# Side-chain replacements in a minibinder against a bacterial SHOCT domain-containing protein

The site on this bacterial SHOCT domain-containing protein posed a mixed chemical problem. Its loops placed leucine and aromatic side chains close to polar groups and a charged arginine, so a partner had to cover nonpolar surface without leaving buried polar atoms unpaired.

Target sequence: MSILLLKLRGNPTLNRTIWPPELYIYDDLLTYRKRKWFVVREVTISYNQIAQATLHHSLLFAHLEIVTTGTDDLIVKYMGKKTGVRAKKILDQKLYHAHSKLHQEGEVDHSKMNVYEKGLNRYRELLNRGKITKKEYEKKKRDLLKRVE

Starting binder, 88 residues: SAVEDLRNAAKELRKLVDAGETDKKKIKKALRKLKRAVKKAPMSKEAKEDLIIIIKPIDELGGNPKMKKRKQALVDLIELIVKKVEAN

In silico complex, binder last:
């Protein structure tokens, strides 16, 4: 039985929709819910399918971006800063445990995780600055994930 | 000054929104003036980005009288940022 730890929802007006994305953070998994008109998409993923969680701050808002090993990244924009900080803290703890279970004890495993995170941050920065396209970013993400075995 | 221009542009937008202005062109003109003042004012990149993000839905709502309260809430956020800029 999954225990809900935190529910996230972006501001509807700033997201320019009455149905902003929702993220449900459970003790053992995440559920991402996005609605457009009559179509509801729910994606449930385990923490071992998450490569990285990044919290972006602005003056008034927080944005949470979750990079997965699978399809699209999960994004919740324009939430309160306190909620964003709580979410990041929970996700960091869950990801640390999930990634530790995937790799046997060893200093090399932590080093591989740092290299992966650094590479993703670099490519995301290039995307945000307009230096690479989204298509190029996704290709580089896939290549980087293959290297972290 | 650039900060005074920012404050005055925000006040102009407030007046139009509170009055329930339905003329989309008047609202766009006030938003354009506000955007120019945002570019020139001495404030952080984060503050400028938030102001631009808040302006976009006001522009989209235009002169729709049913959205007055929503536009007012957005102007409240603009004024909060302007007050923070003036305090520094």

All structures and binding outcomes described here were computed, not measured. In the starting model, binder helix 3 ran past target S58 to F61, Y78 and R16, while helix 4 met target T13, L59 and L60. A script chose the replacements, and each design was built on and compared with the template, meaning the best design up to that point. Residues belong to the binder unless marked as the target's.

## L77I

L77, in helix 4, rested against target L60. With isoleucine in its place, affinity was predicted to fall, and the template was kept. The design could not be placed reliably on the target. Because the two residues are isomers, shape probably mattered: isoleucine branches nearer the backbone and may have fitted this surface less well.

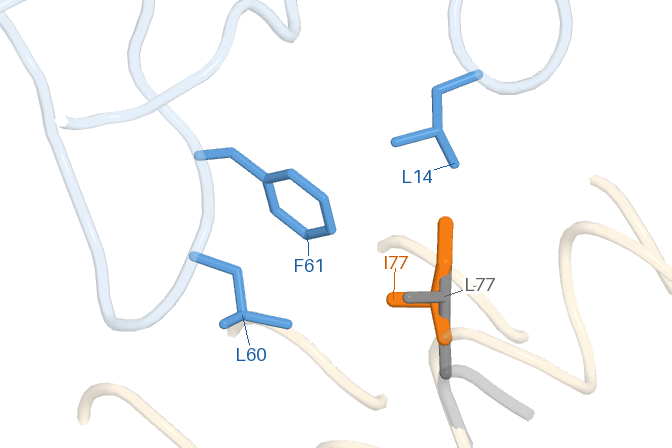
L77I near target L14, L60 and F61, with the old side chain in gray, the new one in orange and target residues in blue. In every panel, a dashed line is a polar contact in that particular model; the description keeps to bonds found in a majority of the models.

## D50Y and E60L

In helix 3, D50 hydrogen-bonded to target S58 and the backbone of target L59 and L60, and touched target L59 and F61. E60 formed a salt bridge with target R16. Predicted binding with D50Y and E60L worsened, and neither was retained. No dependable binding mode emerged. Both replacements removed a carboxylate with polar partners, a plausible cost that could not be divided between them.

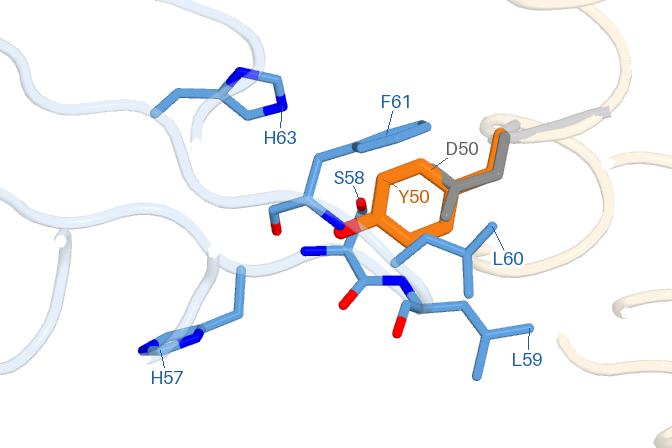
D50Y laid onto the template's pose, beside target H57 to F61 and H63.

## K28R and P57V

K28, in helix 2, had no lasting target contact, and P57, in helix 3, only grazed target T13 and L14. Once K28R and P57V were introduced, the binder was predicted to bind more tightly, and it became the template.

V57 lay against target R16, while R28 remained uninvolved. E46 gained contact with target L59 as D50 lost it, and I54 left target F61. Removing proline restores a backbone hydrogen-bond donor and may have steadied the helix, although P57V was not tested alone.

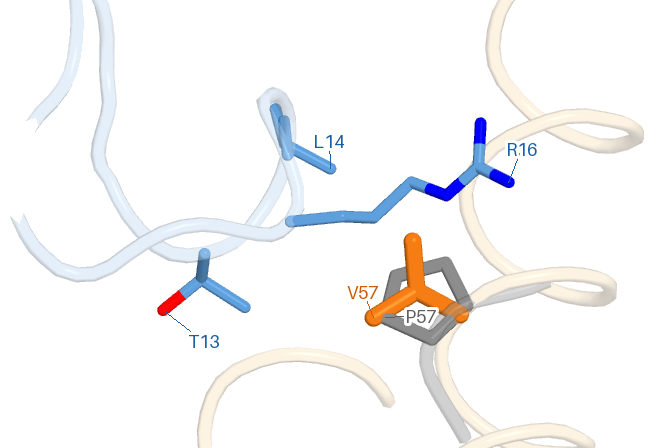
P57V with target T13, L14 and R16.

## L77W

The leucine at position 77, whose partner was target L60, was replaced with tryptophan. Predicted affinity rose sharply, and this design became the template. W77 kept target L60 and also reached target L14 and F61, while D50 regained contact with target L59. The broad indole ring probably covered a nonpolar patch, formed by separate stretches of the target chain, that leucine could not span.

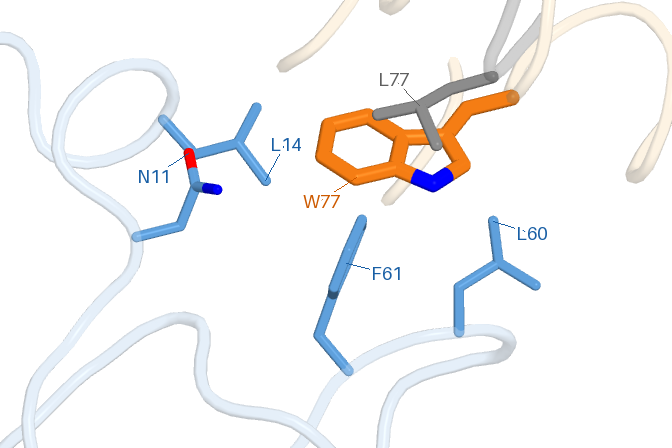
L77W among target N11, L14, L60 and F61.

## S1H

S1 lay in the loop at the amino terminus, with no persistent target contact. Modelled binding with S1H held about level, and the template was unchanged. Histidine found no partner either, as expected for a position away from the interface.

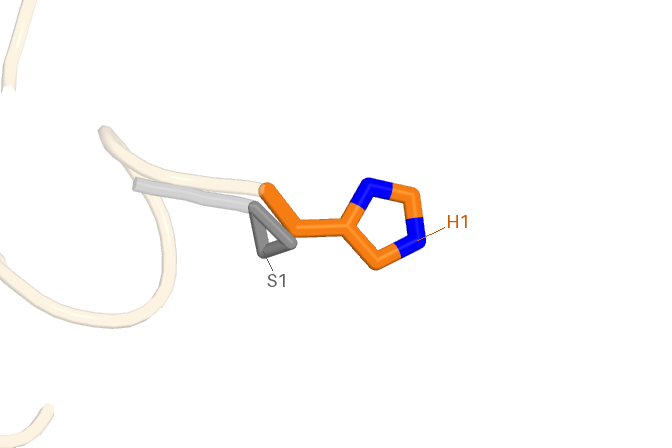
S1H, with no target residue near enough to be drawn.

## I53W

I53, in helix 3, leaned on target Y78. Once tryptophan replaced it, the binder was predicted to bind more loosely, so isoleucine stayed. W53 kept target Y78, touched target R16 and hydrogen-bonded to the backbone of target L14, while R70 lost target T13. These contacts did not readily explain the decline, though the bulky ring may have strained the surrounding fit.

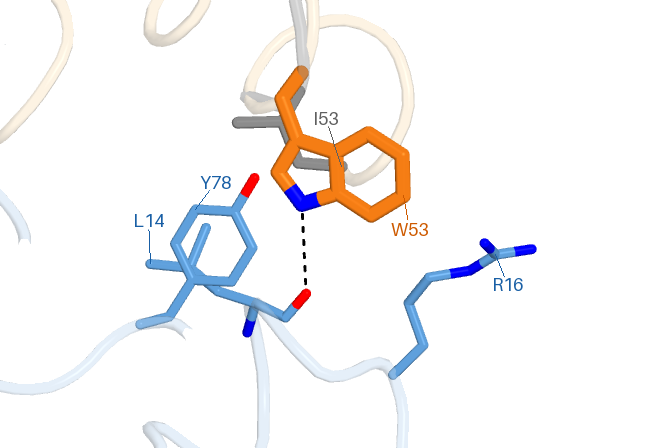
I53W with target L14, R16 and Y78.

## A47M, I53L and K56F

Along helix 3, A47 brushed target L59, I53 met target Y78, and K56 sat near the similarly charged target R16. When the binder carried A47M, I53L and K56F, its computed affinity fell steeply, and the design was set aside. Its position on the target was uncertain, leaving the cause unresolved. Any relief of charge repulsion was apparently outweighed.

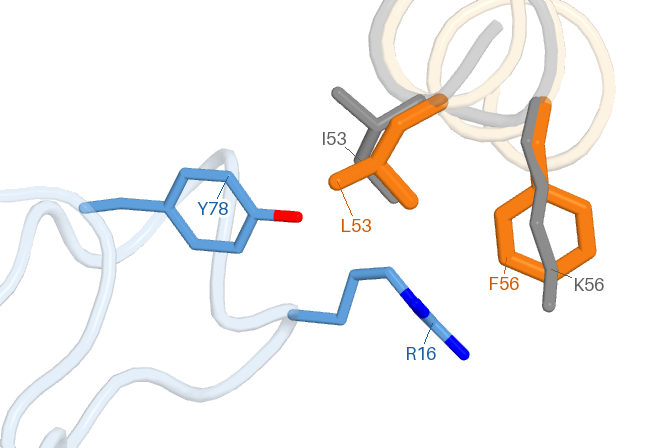
I53L and K56F laid onto the template's pose, near target R16 and Y78.

## L80F

L80, in helix 4, contacted target L60. Predicted binding with L80F worsened greatly, and leucine was kept. F80 still met target L60, so the contacts alone gave no explanation. A rigid aromatic ring may have been too large for the space beside the target loop.

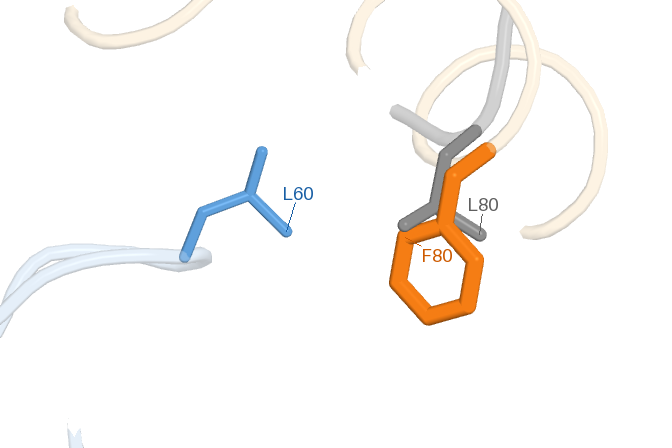
L80F beside target L60.

## K56Q

K56, in helix 3, held its positive charge close to target R16. Once it became glutamine, the binder was predicted to bind much as before, and the template stood. Q56 touched and hydrogen-bonded to target R16, and E60 gained packing against that arginine while V57 lost it. These changes may have offset one another.

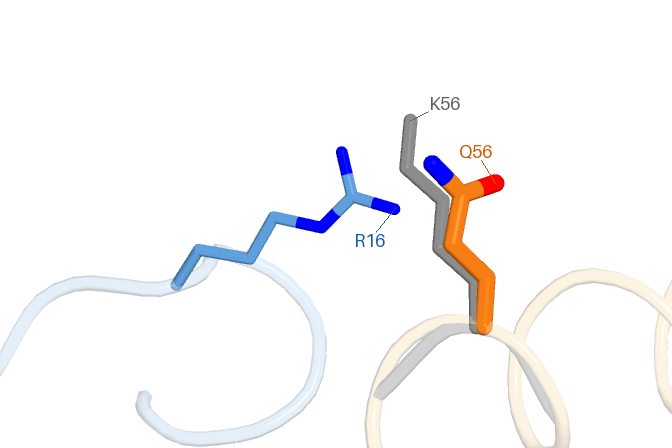
K56Q beside target R16.

## E49D and E60N

In helix 3, E49 had no steady partner, whereas E60 was paired with target R16. With E49D and E60N, predicted affinity dropped substantially, and both were discarded. D49 made no regular contact, N60 scarcely reached target R16, and E46 and D50 lost their packing against target L59. Loss of the salt bridge was a likely contributor, but shortening residue 49 may also have mattered.

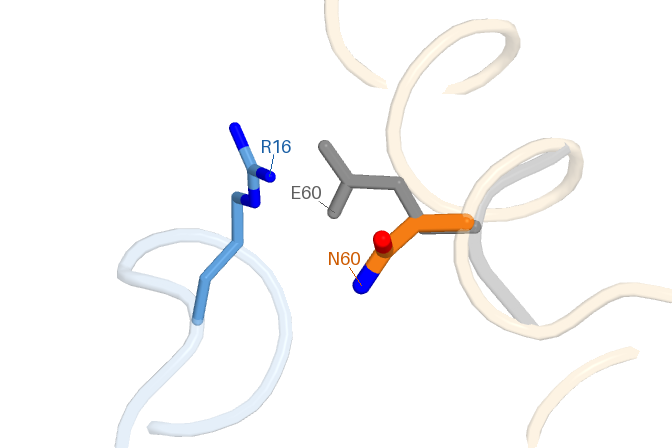
E60N beside target R16.

## V57Q

In the template, V57 of helix 3 nestled against target L14 and R16. Computed binding with V57Q worsened markedly, and valine remained. The model gave no trustworthy arrangement of the complex. A longer, polar side chain was probably ill suited to a space that a compact hydrocarbon had filled.

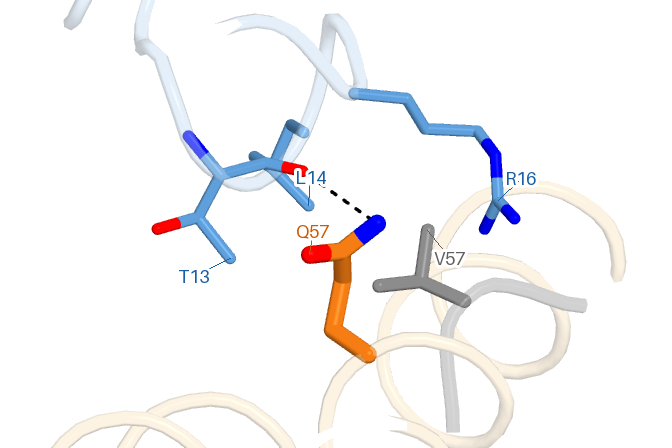
V57Q with target T13, L14 and R16.

## W77V

W77 reached from helix 4 across target L14, L60 and F61. Once it was reduced to valine, the binder was predicted to bind far more loosely, and tryptophan was retained. No reliable placement was found. As with isoleucine earlier, a small side chain branched near the backbone seemed unable to cover this patch.

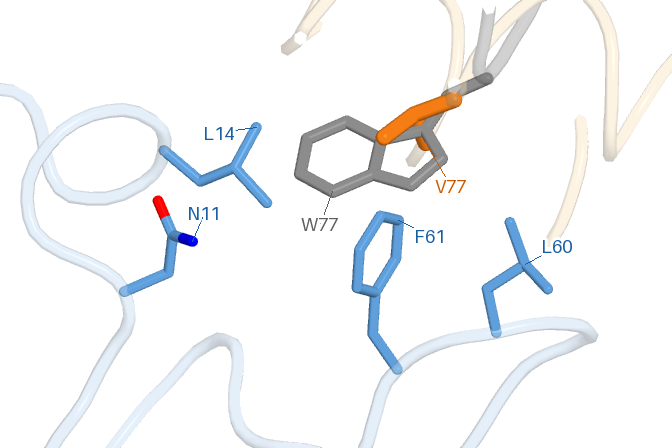
W77V among target N11, L14, L60 and F61.

## I81P

I81, in helix 4, lay against target L59 and L60. With proline there, modelled affinity fell severely, and the template was kept. The bound arrangement could not be established. Proline probably disturbed the helix as well as removing a nonpolar contact with the target's leucines.

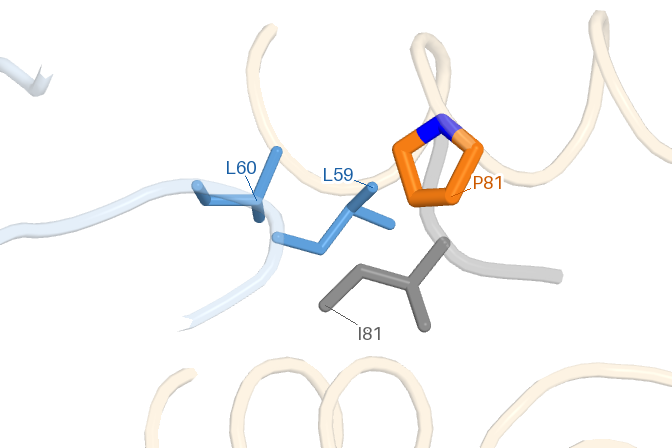
I81P beside target L59 and L60.

## V38A, L51F and I53Q

Neither V38 in helix 2 nor L51 in helix 3 engaged the target steadily, while I53 touched target Y78. Predicted binding with V38A, L51F and I53Q improved, and all three entered the template.

Q53 kept target Y78 and hydrogen-bonded to the backbone of target L14, whereas A38 and F51 stayed out of the interface. E49 gained a hydrogen bond to target H56, E46 formed a backbone-to-backbone hydrogen bond with target L59, and A47 settled against that leucine. D50 lost its packing on target L59, and R70 lost target T13.

Glutamine may have supplied the backbone bond seen with tryptophan without the bulk. However, the other replacements could have adjusted how the helices sat, so none could be credited alone.

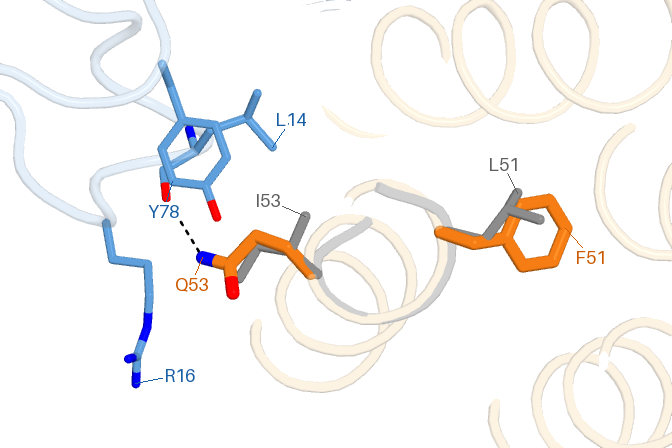
I53Q and L51F, with target L14, R16 and Y78.

## E49N

E49, in helix 3, now hydrogen-bonded to target H56 and touched target S58. Once asparagine took its place, the binder was predicted to bind much more weakly, and glutamate was kept. N49 held neither contact, and E46 lost its packing against target L59. Glutamate's reach, and perhaps its charge, appeared necessary to engage the histidine.

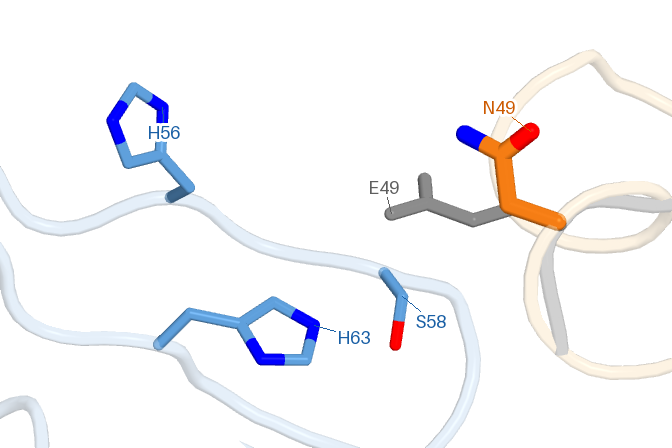
E49N with target H56, S58 and H63.

## L74Q and W77L

In helix 4, L74 touched target T13, and W77 covered target L14, L60 and F61. When the binder carried L74Q and W77L, its predicted affinity fell, and the pair was dropped. Q74 still met target T13, but L77 reached only target L60, and K56 replaced V57 against target R16. Reduced coverage at position 77 was the likelier cause, given the earlier single replacements there.

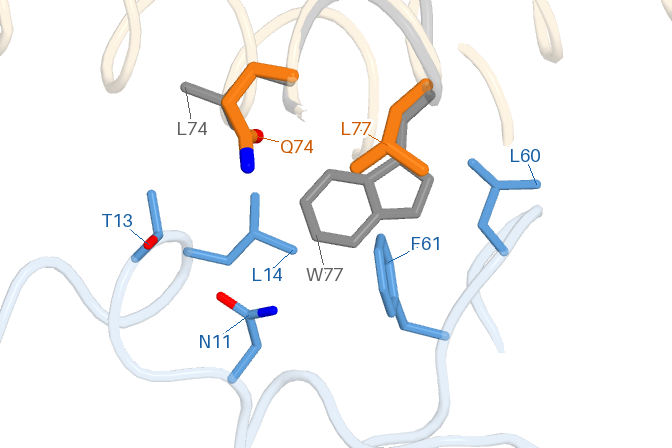
W77L and L74Q with target N11, T13, L14, L60 and F61.

## D50L and K84I

D50, in helix 3, hydrogen-bonded to target S58 and the backbone of target L59 and L60, and touched target F61. K84, in helix 4, lay along target L59. Modelled binding with D50L and K84I worsened greatly, and the template stood. No well-defined complex was obtained. Leucine's side chain cannot accept hydrogen bonds and probably left the loop's donors unpaired, although K84I may have contributed.

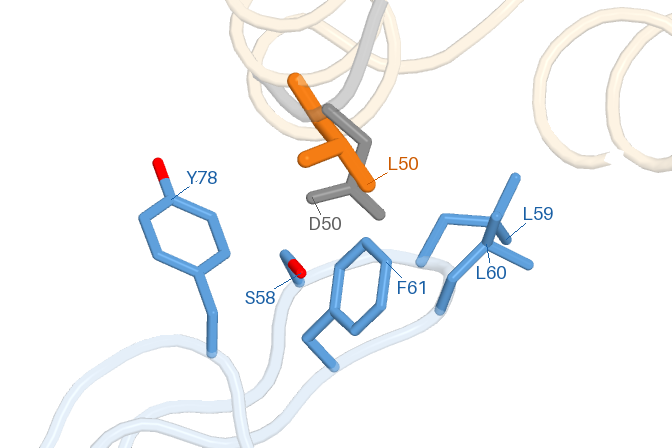
D50L laid onto the template's pose, near target S58 to F61 and Y78.

## L80V

L80, in helix 4, still rested on target L60. Once it was shortened to valine, the binder was predicted to bind about as before, and the replacement was not carried forward. V80 only skimmed target L60. Taken with L80F, this suggested that the position tolerated lost contact better than added bulk.

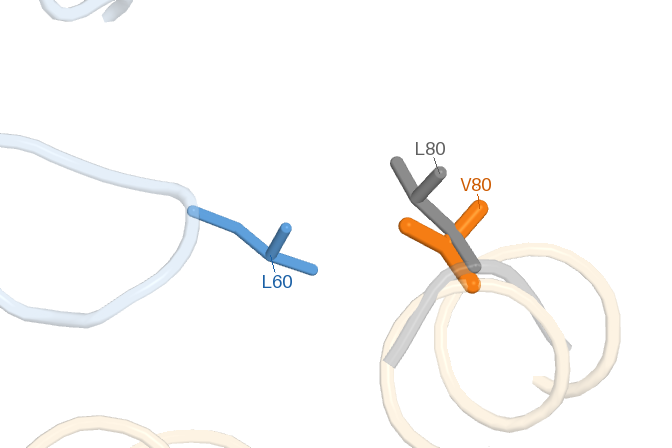
L80V beside target L60.

## The design with K28R, V38A, L51F, I53Q, P57V and L77W

The best design carried these six replacements and was predicted to bind far better than the starting binder, with a confidently modelled interface.

Final sequence: SAVEDLRNAAKELRKLVDAGETDKKKIRKALRKLKRAAKKAPMSKEAKEDFIQIIKVIDELGGNPKMKKRKQALVDWIELIVKKVEAN

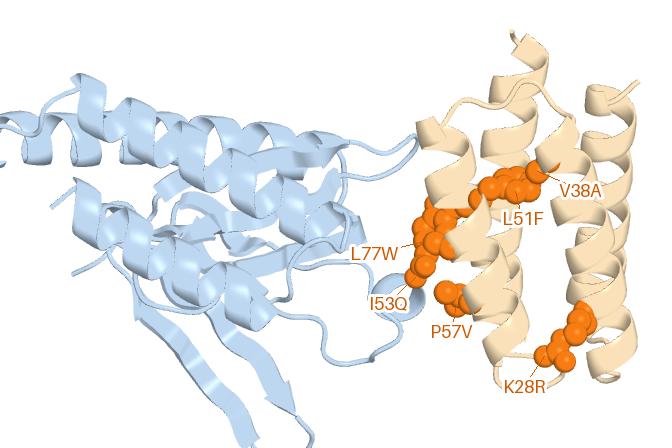
The whole final complex, with the target in pale blue, the binder in pale orange and side chains that differ from the start as orange spheres.

## What the target wanted from a binder

The predictions favored tryptophan at position 77, spanning target L14, L60 and F61; this was the only gain traced to a single replacement. Around it, A47, L80, I81 and K84 covered target L59 and L60, and a compact nonpolar valine at 57 met target T13 and R16.

On helix 3, the favored designs paired the target's polar groups: aspartate at 50 for target S58 and the adjoining backbone, glutamate at 49 for target H56, glutamine at 53 for the backbone of target L14, and glutamate at 60 for target R16. Support for those choices at 50, 53 and 60 came from combined replacements and was less direct.

The predictions argued against smaller residues at 77, bulky aromatics at 53 or 80, glutamine at 57, proline at 81, and loss of the carboxylates at 49, 50 or 60. An added hydrogen bond, as with W53 or Q56, was not by itself enough to improve predicted binding.